Interface mutations in an antibody Fv against ribosomal protein uL11

Target, a large ribosomal subunit protein uL11 C-terminal domain-containing protein: MPVIVTVDTDTKDFKVEIGTPTVAALIAKETGIEKGSKMPGKEMAGDISFDSLVKVARLKMPSLKVKSLKSAVKTVIGTCVSMGISIDGKNPKEVLAEIDSGKYDDYLEKAT

Starting Fv: VH: QVQLQESGPGLVKPSQTLSLTCSFSGFSLSTNYVELGWIRQPSGKGLEWLAYINTDGDTVYNPSLKSRLTISKDTSKNQVSLKITSVTAADTAVYFCARDLRSGDAYWGQGTLVTVSS VL: DIQMTQSTSSLSASVGDRVTITCRASQRIYNFLAWYQQKPGKAVKLLIYYTNRLQSGVPSRFSGSGSGTDYTLTISSLQQEDFATYFCQQVYRRPLTFGQGTKLEIK

The two are predicted to dock like this:
Amino acid sequence: MPVIVTVDTDTKDFKVEIGTPTVAALIAKETGIEKGSKMPGKEMAGDISFDSLVKVARLKMPSLKVKSLKSAVKTVIGTCVSMGISIDGKNPKEVLAEIDSGKYDDYLEKAT
Amino acid sequence: QVQLQESGPGLVKPSQTLSLTCSFSGFSLSTNYVELGWIRQPSGKGLEWLAYINTDGDTVYNPSLKSRLTISKDTSKNQVSLKITSVTAADTAVYFCARDLRSGDAYWGQGTLVTVSS
Amino acid sequence: DIQMTQSTSSLSASVGDRVTITCRASQRIYNFLAWYQQKPGKAVKLLIYYTNRLQSGVPSRFSGSGSGTDYTLTISSLQQEDFATYFCQQVYRRPLTFGQGTKLEIK
């Protein structure tokens, strides 16, 4: 878990906060894997459902500093690419292209 | 609806080059990310994966056949082609074009028979 | 390379039977296993991906299970249209490899 420490330099007080897990850590939790693939173009590591992927995106939206769920979802899909994680059995690059074409727009509006 | 259709010469003489073409519809290489490739099946035998090419143009070949294979794509025609050089009777098979075999969105053509005979 | 073995090349059964087809990988493939149906003159059809996930449009009588190196396709009540050849494929690591197939025939 990331830890955020805020220090007031005048009073020497500090505040410790627990940040949200990284996108990669949340994907690993949702898929039950220990870590991503060492060879993401050649070797798979796991599979995540689109619903779980959207859940990860919603949780990370504040720290990703994006304005839309669609943008957050695309960021999480990018992490799936680097980790070797398929999405409902599809290549994450294929899913990314489908999002860009608008295939998931109705779903993502409902999930917002 | 996704469809793939193979076309090939039917009969090829030994030592010649076998050329195959896969035409597809229901998706476009200009708007979709896909991996397209070739699989073959000799009569009464198992399936052998040959090669893939992705939308980015990256190619992957079966190592046992790599020196004889060339896969290419034509984005404007929605076609993928395979060439196999120096064919022998062992190359006689039904040849299938397929999409996205590494994912759960896999689609296959009906296959085309190629016979290598004098 | 990862070898996929289907120990039964041919299997006879009747309509209504429960049929089980097995597939073994030469090493762990972490559930990256697909099942296909092949009929003469027809396109090969994906039935199951990621071990136990049913492809859209595939009847619910088809199911998959397994882990590690040992995987199974089950047809719970065989129908006339199910007589075909079935093969497994590992999609874990390239080169992608197939089992040699199990032909399901009318008894």
């Amino acid at each position: 878990m990331p830890v955020i420490v805020t220090v007031d330099t005048d009073t020497k007080d500090f505040k410790v906060e627990i940040g949200t897990p990284t996108v990669a850590a949340l994907i690993a939790k949702e898929t039950g894997i220990e870590k991503g693939s060492k060879m993401p173009g050649k070797e798979m590591a796991g599979d995540i459902s689109f619903d779980s992927l959207v859940k990860v995106a919603r949780l990370k939206m504040p720290s990703l500093k994006v304005k839309s769920l669609k943008s957050a979802v695309k960021t999480v899909i990018g992490t799936c690419v680097s980790m070797g994680i398929s999405i409902d059995g599809k290549n994450p690059k294929e899913v990314l292209a489908e999002i860009d074409s608008g295939k998931y727009d109705d779903y993502l509006e409902k999930a917002t | 609806q996704v469809q793939l259709q193979e076309s090939g010469p039917g009969l090829v003489k030994p030592s010649q080059t076998l050329s195959l073409t896969c035409s597809f519809s229901g998706f476009s290489l200009s708007t979709n990310y896909v991996e397209l490739g070739w699989i073959r099946q000799p009569s009464g035998k198992g399936l052998e994966w040959l090669a893939y090419i992705n939308t980015d143009g990256d190619t992957v070949y079966n190592p046992s056949l790599k020196s004889r294979l060339t896969i290419s794509k034509d984005t404007s025609k929605n076609q993928v082609s395979l060439k196999i050089t120096s064919v022998t009777a062992a190359d006689t098979a039904v040849y299938f074009c397929a999409r996205d075999l590494r994912s759960g969105d896999a689609y296959w053509g009906q296959g085309t028979l190629v016979t290598v005979s004098s | 390379d990862i070898q996929m073995t289907q120990s039964t090349s041919s299997l006879s059964a009747s309509v209504g039977d429960r049929v089980t087809i097995t597939c073994r990988a030469s090493q762990r493939i972490y559930n990256f296993l697909a099942w296909y149906q092949q009929k003469p003159g027809k396109a090969v059809k994906l039935l199951i991906y990621y071990t136990n996930r049913l492809q859209s449009g595939v009847p619910s009588r088809f199911s998959g299970s397994g882990s590690g190196t040992d995987y199974t396709l089950t047809i719970s009540s065989l129908q006339q249209e199910d007589f075909a050849t079935y093969f497994c494929q590992q999609v874990y690591r390239r080169p992608l490899t197939f089992g040699q197939g199990t032909k399901l025939e009318i008894k």

The site on the target spans a loop carrying Met39 and Gly41 to Ala45, strand residues Gly46, Asp47 and Ser86, a loop from Asp88 to Asn91, and a helix presenting Lys93, Glu94, Ala97 and Glu98. Numbering is sequential along each chain. Binder residues are labeled heavy or light, and all others belong to the target. Structures and binding effects alike are computed, and none has been tested experimentally.

Step 1. Light arginine 93, in CDR-L3, goes to tryptophan. The starting design has no reliable pose, so the arginine's contacts are unknown. For this mutation, the model expects binding to fall. The variant cannot be placed reliably either, leaving the loss unexplained, and the start remains the current lead.

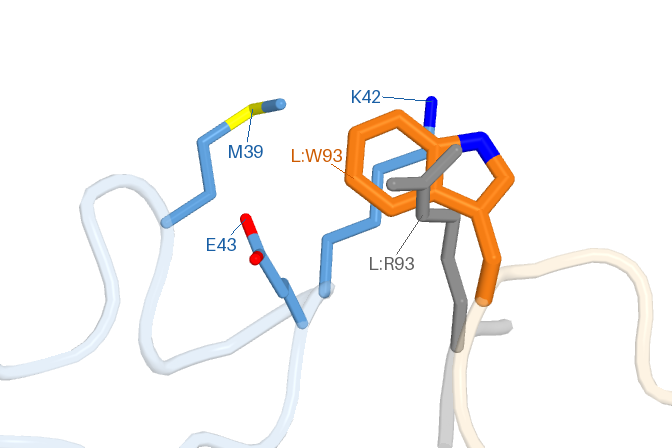
Light arginine 93 (gray) to tryptophan (orange), with target Met39, Lys42 and Glu43 (blue). These views use one predicted model apiece and draw its polar contacts as dashes; the description keeps to bonds found in a majority of the models.

Step 2. Light tyrosine 92, its contacts likewise unknown, goes to arginine. The binder bearing this mutation is predicted to stick far better than the current lead, and replaces it. Light Arg92 packs against Glu43, forms a salt bridge with it, and hydrogen-bonds to the Met44 backbone through both side chain and backbone. The charge pairing probably helps anchor CDR-L3.

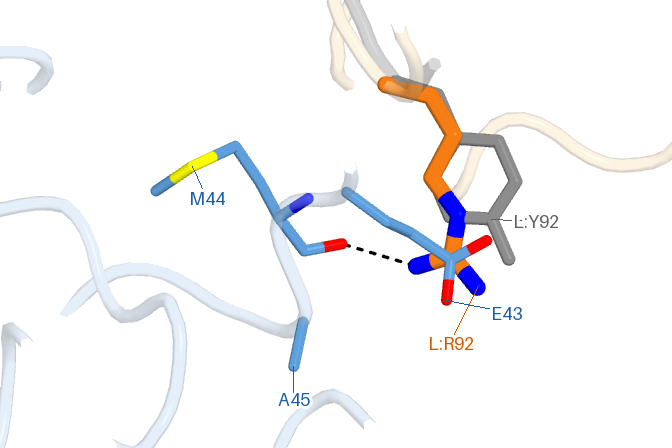
Light tyrosine 92 to arginine, with target Glu43, Met44 and Ala45.

Step 3. Light tyrosine 49, a framework residue resting on Gly89, goes to threonine, and light arginine 93, salt-bridged to Glu43, goes to asparagine. Computed binding shows a loss relative to the current lead. Light Thr49 has no stable contact, and light Asn93 lies against Glu43 without the bridge. Either loss could be responsible.

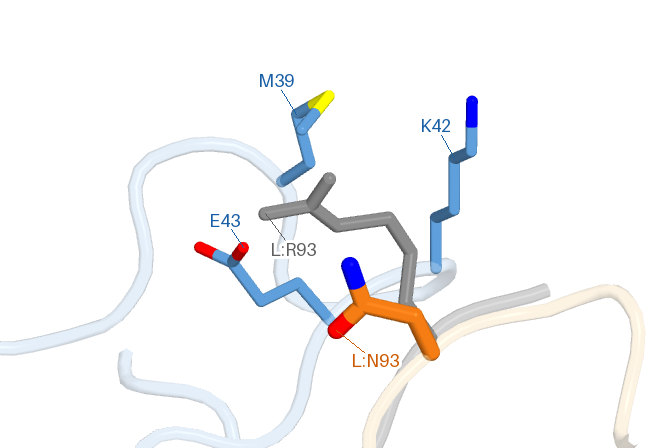
Light arginine 93 to asparagine, with target Met39, Lys42 and Glu43.

Step 4. Heavy serine 103, which grazes Gly89, Lys90, Asn91 and Glu94 from CDR-H3, goes to threonine. The model expects binding to fall. Heavy Thr103 packs against Gly89, Lys90 and Asn91, so the contacts offer no clear cause. The branched side chain may strain the loop.

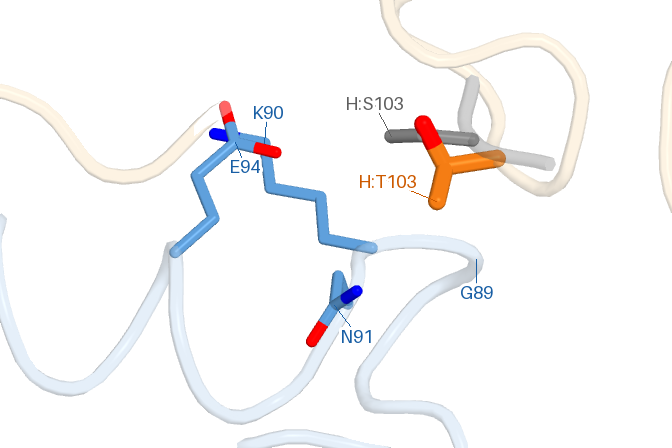
Heavy serine 103 to threonine, with target Gly89, Lys90, Asn91 and Glu94.

Step 5. Heavy serine 103 again goes to threonine, and light valine 91, which brushes Met44, goes to tyrosine. This binder is predicted to stick about as well as the current lead, which stays. Both new residues only skim the target, while nearby heavy-chain contacts with Asn91 and Glu94 are reshuffled. Comparison with step 4 suggests that the tyrosine offsets the threonine's cost.

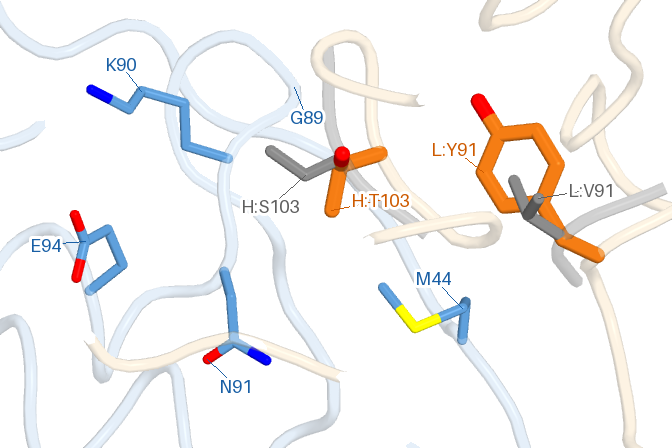
Heavy serine 103 to threonine and light valine 91 to tyrosine, with target Met44, Gly89 to Asn91, and Glu94.

Step 6. Heavy aspartate 100, close to the like-charged Glu94, goes to histidine. The computed result is a large loss of binding. Heavy His100 hydrogen-bonds to Glu94, but the pose shifts: heavy Arg99 loses its salt bridge to Glu94, heavy Gly104 its backbone bond to Gly89, and light Phe32 its packing on Ala45. The rearrangement apparently outweighs any relief of repulsion.

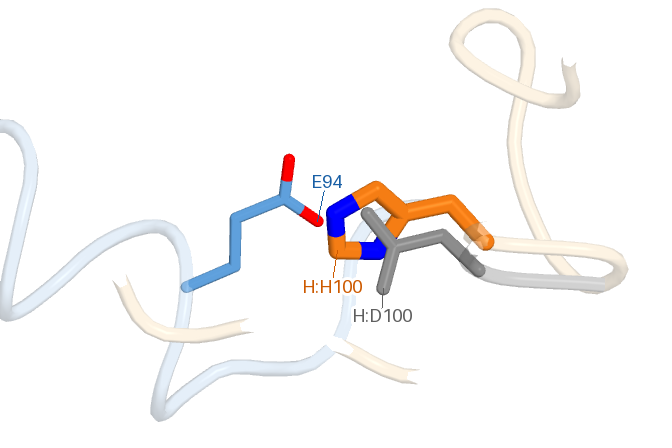
Heavy aspartate 100 to histidine, with target Glu94.

Step 7. Heavy serine 103 goes to threonine, and heavy aspartate 105 to asparagine. The aspartate lies against Lys90, near the acidic Glu94 and Glu98. For this pair, the model expects binding to fall. Heavy Thr103 packs against Lys90, and heavy Asn105 hydrogen-bonds to Glu94. The threonine, unfavorable alone, may account for the loss.

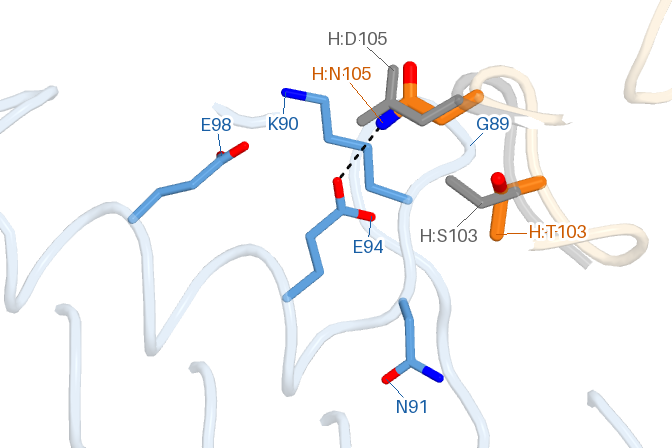
Heavy serine 103 to threonine and heavy aspartate 105 to asparagine, with target Gly89 to Asn91, Glu94 and Glu98.

Step 8. Heavy threonine 31, just reaching Ala97, goes to serine, and light phenylalanine 32, covering Met44, Ala45 and Gly46, goes to asparagine. This binder is predicted to stick far worse than the current lead. Light Asn32 contacts only Met44, adding a hydrogen bond to its backbone. Losing the broad aromatic surface is a plausible cause, though neither mutation is isolated.

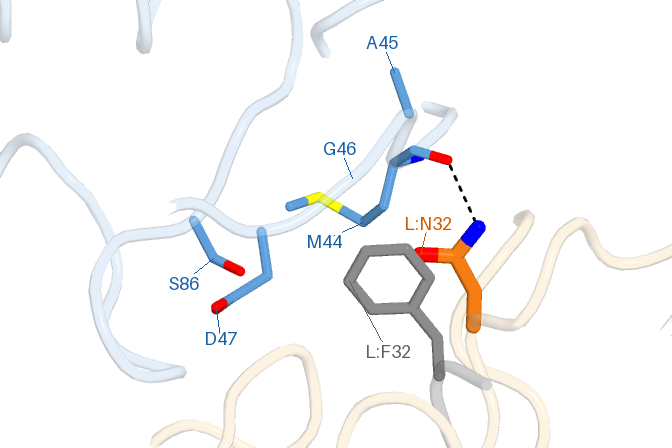
Light phenylalanine 32 to asparagine, with target Met44 to Asp47 and Ser86.

Step 9. Heavy asparagine 32, without a stable contact, goes to glycine, and heavy glycine 104, backbone-bonded to Gly89, goes to serine. Computed binding shows a gain, and both mutations join the current lead. Heavy Ser104 keeps that bond, packs against Gly89 and hydrogen-bonds to the Asp88 backbone, while heavy Gly32 grazes Ala97. Salt bridges from heavy Asp56 to Lys93 and heavy Arg99 to Glu94 disappear. A closer loop fit may compensate, but either mutation could be responsible.

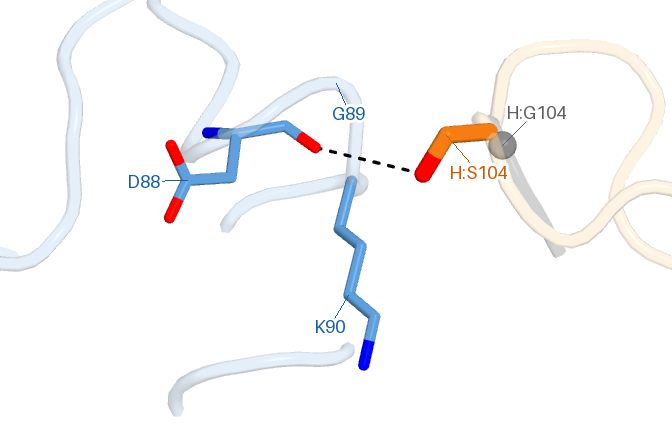
Heavy glycine 104 to serine, with target Asp88, Gly89 and Lys90.

Step 10. Heavy arginine 102, hydrogen-bonded to the Gly41 backbone, goes to histidine. The model expects binding to fall. Heavy His102 merely brushes Gly89, probably lacking the reach for Gly41. Heavy Glu35 also loses its bond to Asn91, and light Arg94 loses contacts with Gly41 and Lys42.

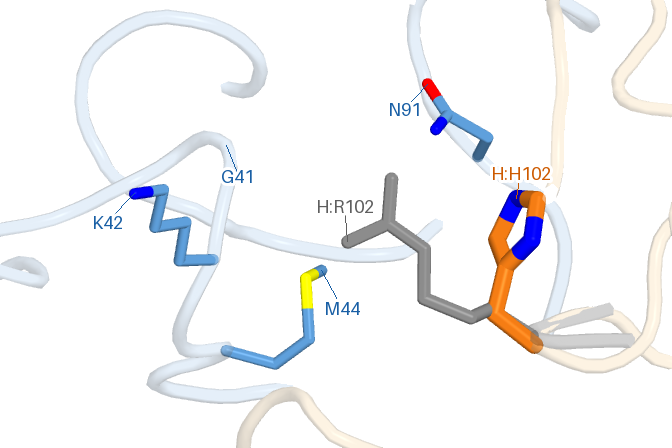
Heavy arginine 102 to histidine, with target Gly41, Lys42, Met44 and Asn91.

Step 11. Heavy tyrosine 33, lying against Lys93 and Glu94 from CDR-H1, goes to methionine. This binder is predicted to stick far worse than the current lead. No reliable pose remains, which suggests that the rigid ring helps seat the heavy chain on the helix.

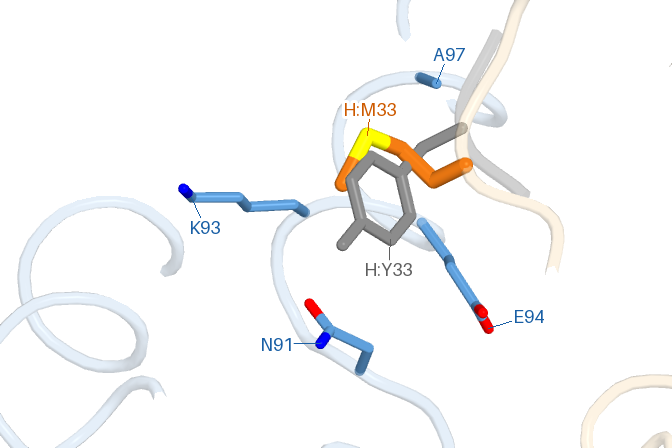
Heavy tyrosine 33 to methionine, with target Asn91, Lys93, Glu94 and Ala97.

Step 12. Heavy aspartate 105, still near Glu94, goes to tyrosine. The computed result is a large loss of binding. Heavy Tyr105 finds no lasting partner, and despite some new contacts elsewhere, hydrogen bonds from heavy Arg102 to Gly41 and heavy Ser103 to Glu94 vanish. The bulky ring may disturb CDR-H3.

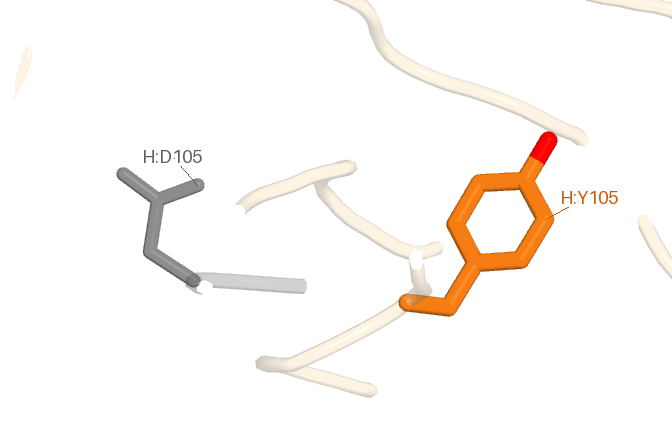
Heavy aspartate 105 to tyrosine, with the old binder laid onto the new pose and no target residue near enough to draw.

Step 13. Heavy aspartate 105 goes to asparagine, and light arginine 94, which packs against Lys42 and bonds to the Gly41 and Lys42 backbones, goes to leucine. The model expects binding to rise, and both mutations are carried forward. Heavy Asn105 hydrogen-bonds to Glu94, while light Leu94 keeps the Lys42 contacts and releases Gly41. Trading repulsion for a hydrogen bond at similar size plausibly helps, although the leucine's share is unknown.

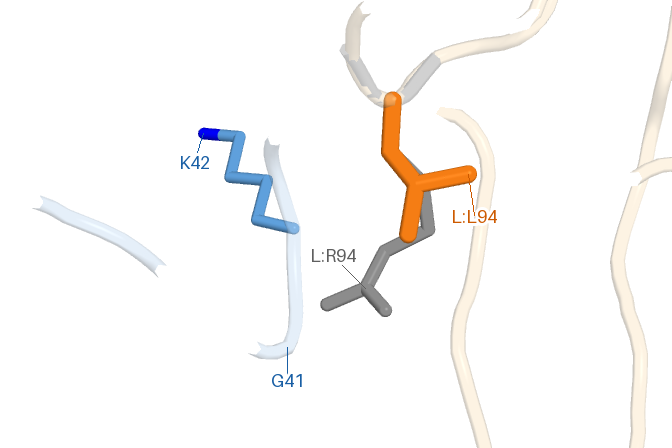
Light arginine 94 to leucine, with target Gly41 and Lys42.

Step 14. Light tyrosine 49, on Gly89, goes to asparagine, and light arginine 93, against Lys42 and salt-bridged to Glu43, goes to histidine. This binder is predicted to stick worse than the current lead. Light Asn49 scarcely reaches Gly89, and light His93 packs against Met39 and Glu43, with a hydrogen bond replacing the bridge. As in step 3, ring and charge go together, so either may matter.

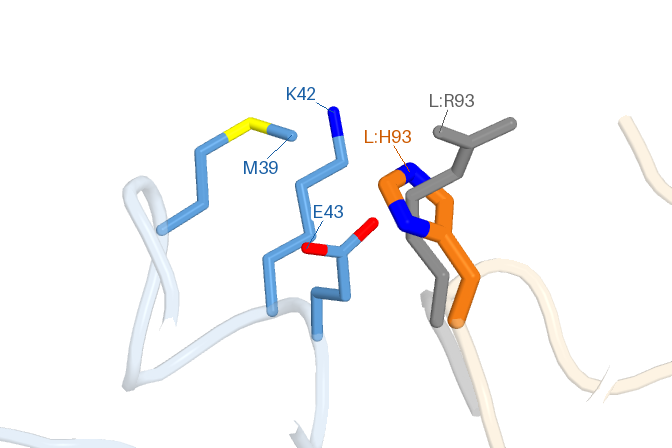
Light arginine 93 to histidine, with target Met39, Lys42 and Glu43.

Step 15. Heavy arginine 102, bonded to Gly41, and light phenylalanine 32, over Met44 to Gly46, both go to tyrosine. Computed binding shows a large loss. Heavy Tyr102 only grazes Gly89, and light Tyr32 leaves Ala45 while hydrogen-bonding to Ser86 and the Gly46 backbone. Heavy Ser104 loses its backbone bond to Gly89. A loosened CDR-H3 may explain the result, though neither mutation is tested alone.

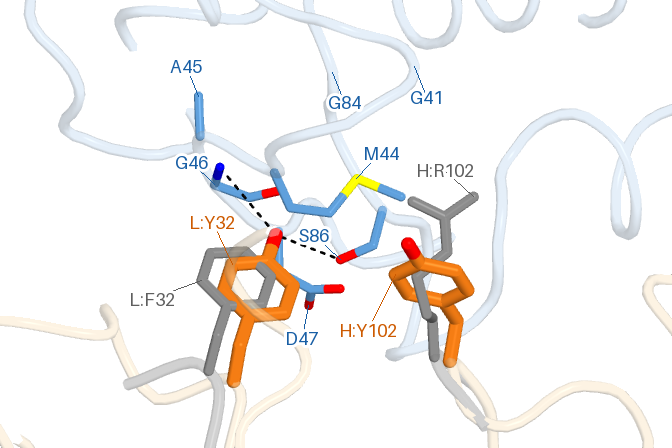
Light phenylalanine 32 and heavy arginine 102 to tyrosine, with target Gly41, Met44 to Asp47, Gly84 and Ser86.

Step 16. Heavy serine 104, backbone-bonded to Gly89, goes to tyrosine. The model expects binding to fall. Heavy Tyr104 packs against Lys90 but lacks that bond, probably because only a small residue lets the backbones meet.

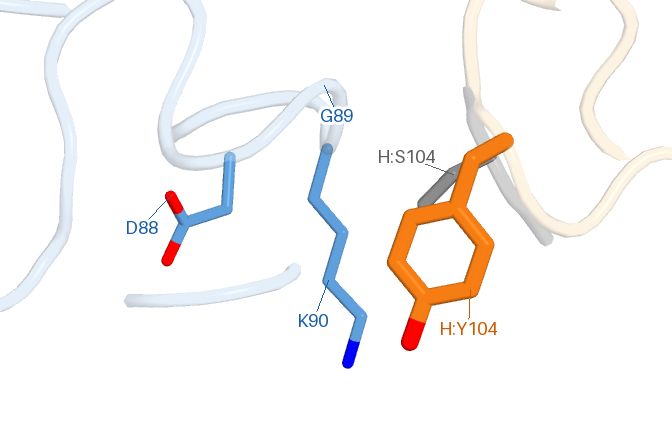
Heavy serine 104 to tyrosine, with target Asp88, Gly89 and Lys90.

Step 17. Heavy tyrosine 33, on Lys93 and Glu94, goes to leucine, and light arginine 92, paired with Glu43 and bonded to Met44, goes to glutamate. This binder is predicted to stick far worse than the current lead. Heavy Leu33 rests on Lys93 and Leu96. Light Glu92 keeps the Met44 bonds but brings a negative charge beside Glu43. Steps 2 and 11 suggest that both mutations contribute.

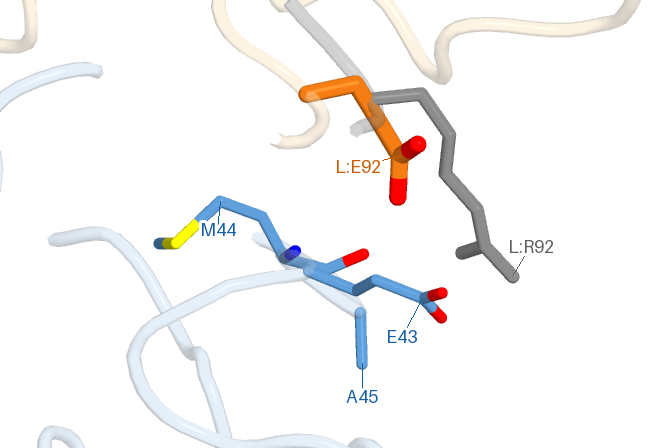
Light arginine 92 to glutamate, with target Glu43, Met44 and Ala45.

The best design overall comes from step 13: VH: QVQLQESGPGLVKPSQTLSLTCSFSGFSLSTGYVELGWIRQPSGKGLEWLAYINTDGDTVYNPSLKSRLTISKDTSKNQVSLKITSVTAADTAVYFCARDLRSSNAYWGQGTLVTVSS VL: DIQMTQSTSSLSASVGDRVTITCRASQRIYNFLAWYQQKPGKAVKLLIYYTNRLQSGVPSRFSGSGSGTDYTLTISSLQQEDFATYFCQQVRRLPLTFGQGTKLEIK

It carries heavy Gly32, heavy Ser104, heavy Asn105, light Arg92 and light Leu94. Its modeled interface is confident, and it is predicted to bind far better than the start.

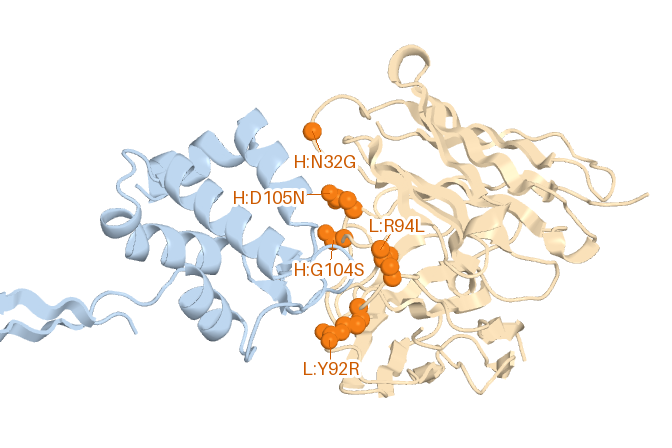
The final complex, with the target pale blue, the binder pale orange and side chains that differ from the start as orange spheres.

On the light chain, the predictions favor positive charge facing Glu43, most clearly arginine at light 92 and, on evidence that includes paired mutations, at light 93. Light Phe32 supplies a flat surface for Met44 to Gly46 and light Tyr49 one for Gly89, though neither is varied alone. Light Leu94 holds Lys42, and the untested light Tyr50 and light Arg53 engage Asp47.

On the heavy chain, the predictions favor tyrosine at 33 against the helix, aspartate over histidine at 100, a long arginine at 102 to reach Gly41, and small serines at 103 and 104. A compact, neutral hydrogen-bond donor at heavy 105 appears to suit Glu94. They disfavor bulky rings at the CDR-H3 positions tried, loss of the ring at heavy 33 and, probably, an acid facing Glu43. An added contact is of little use if it unsettles the backbone bonds and packing around it.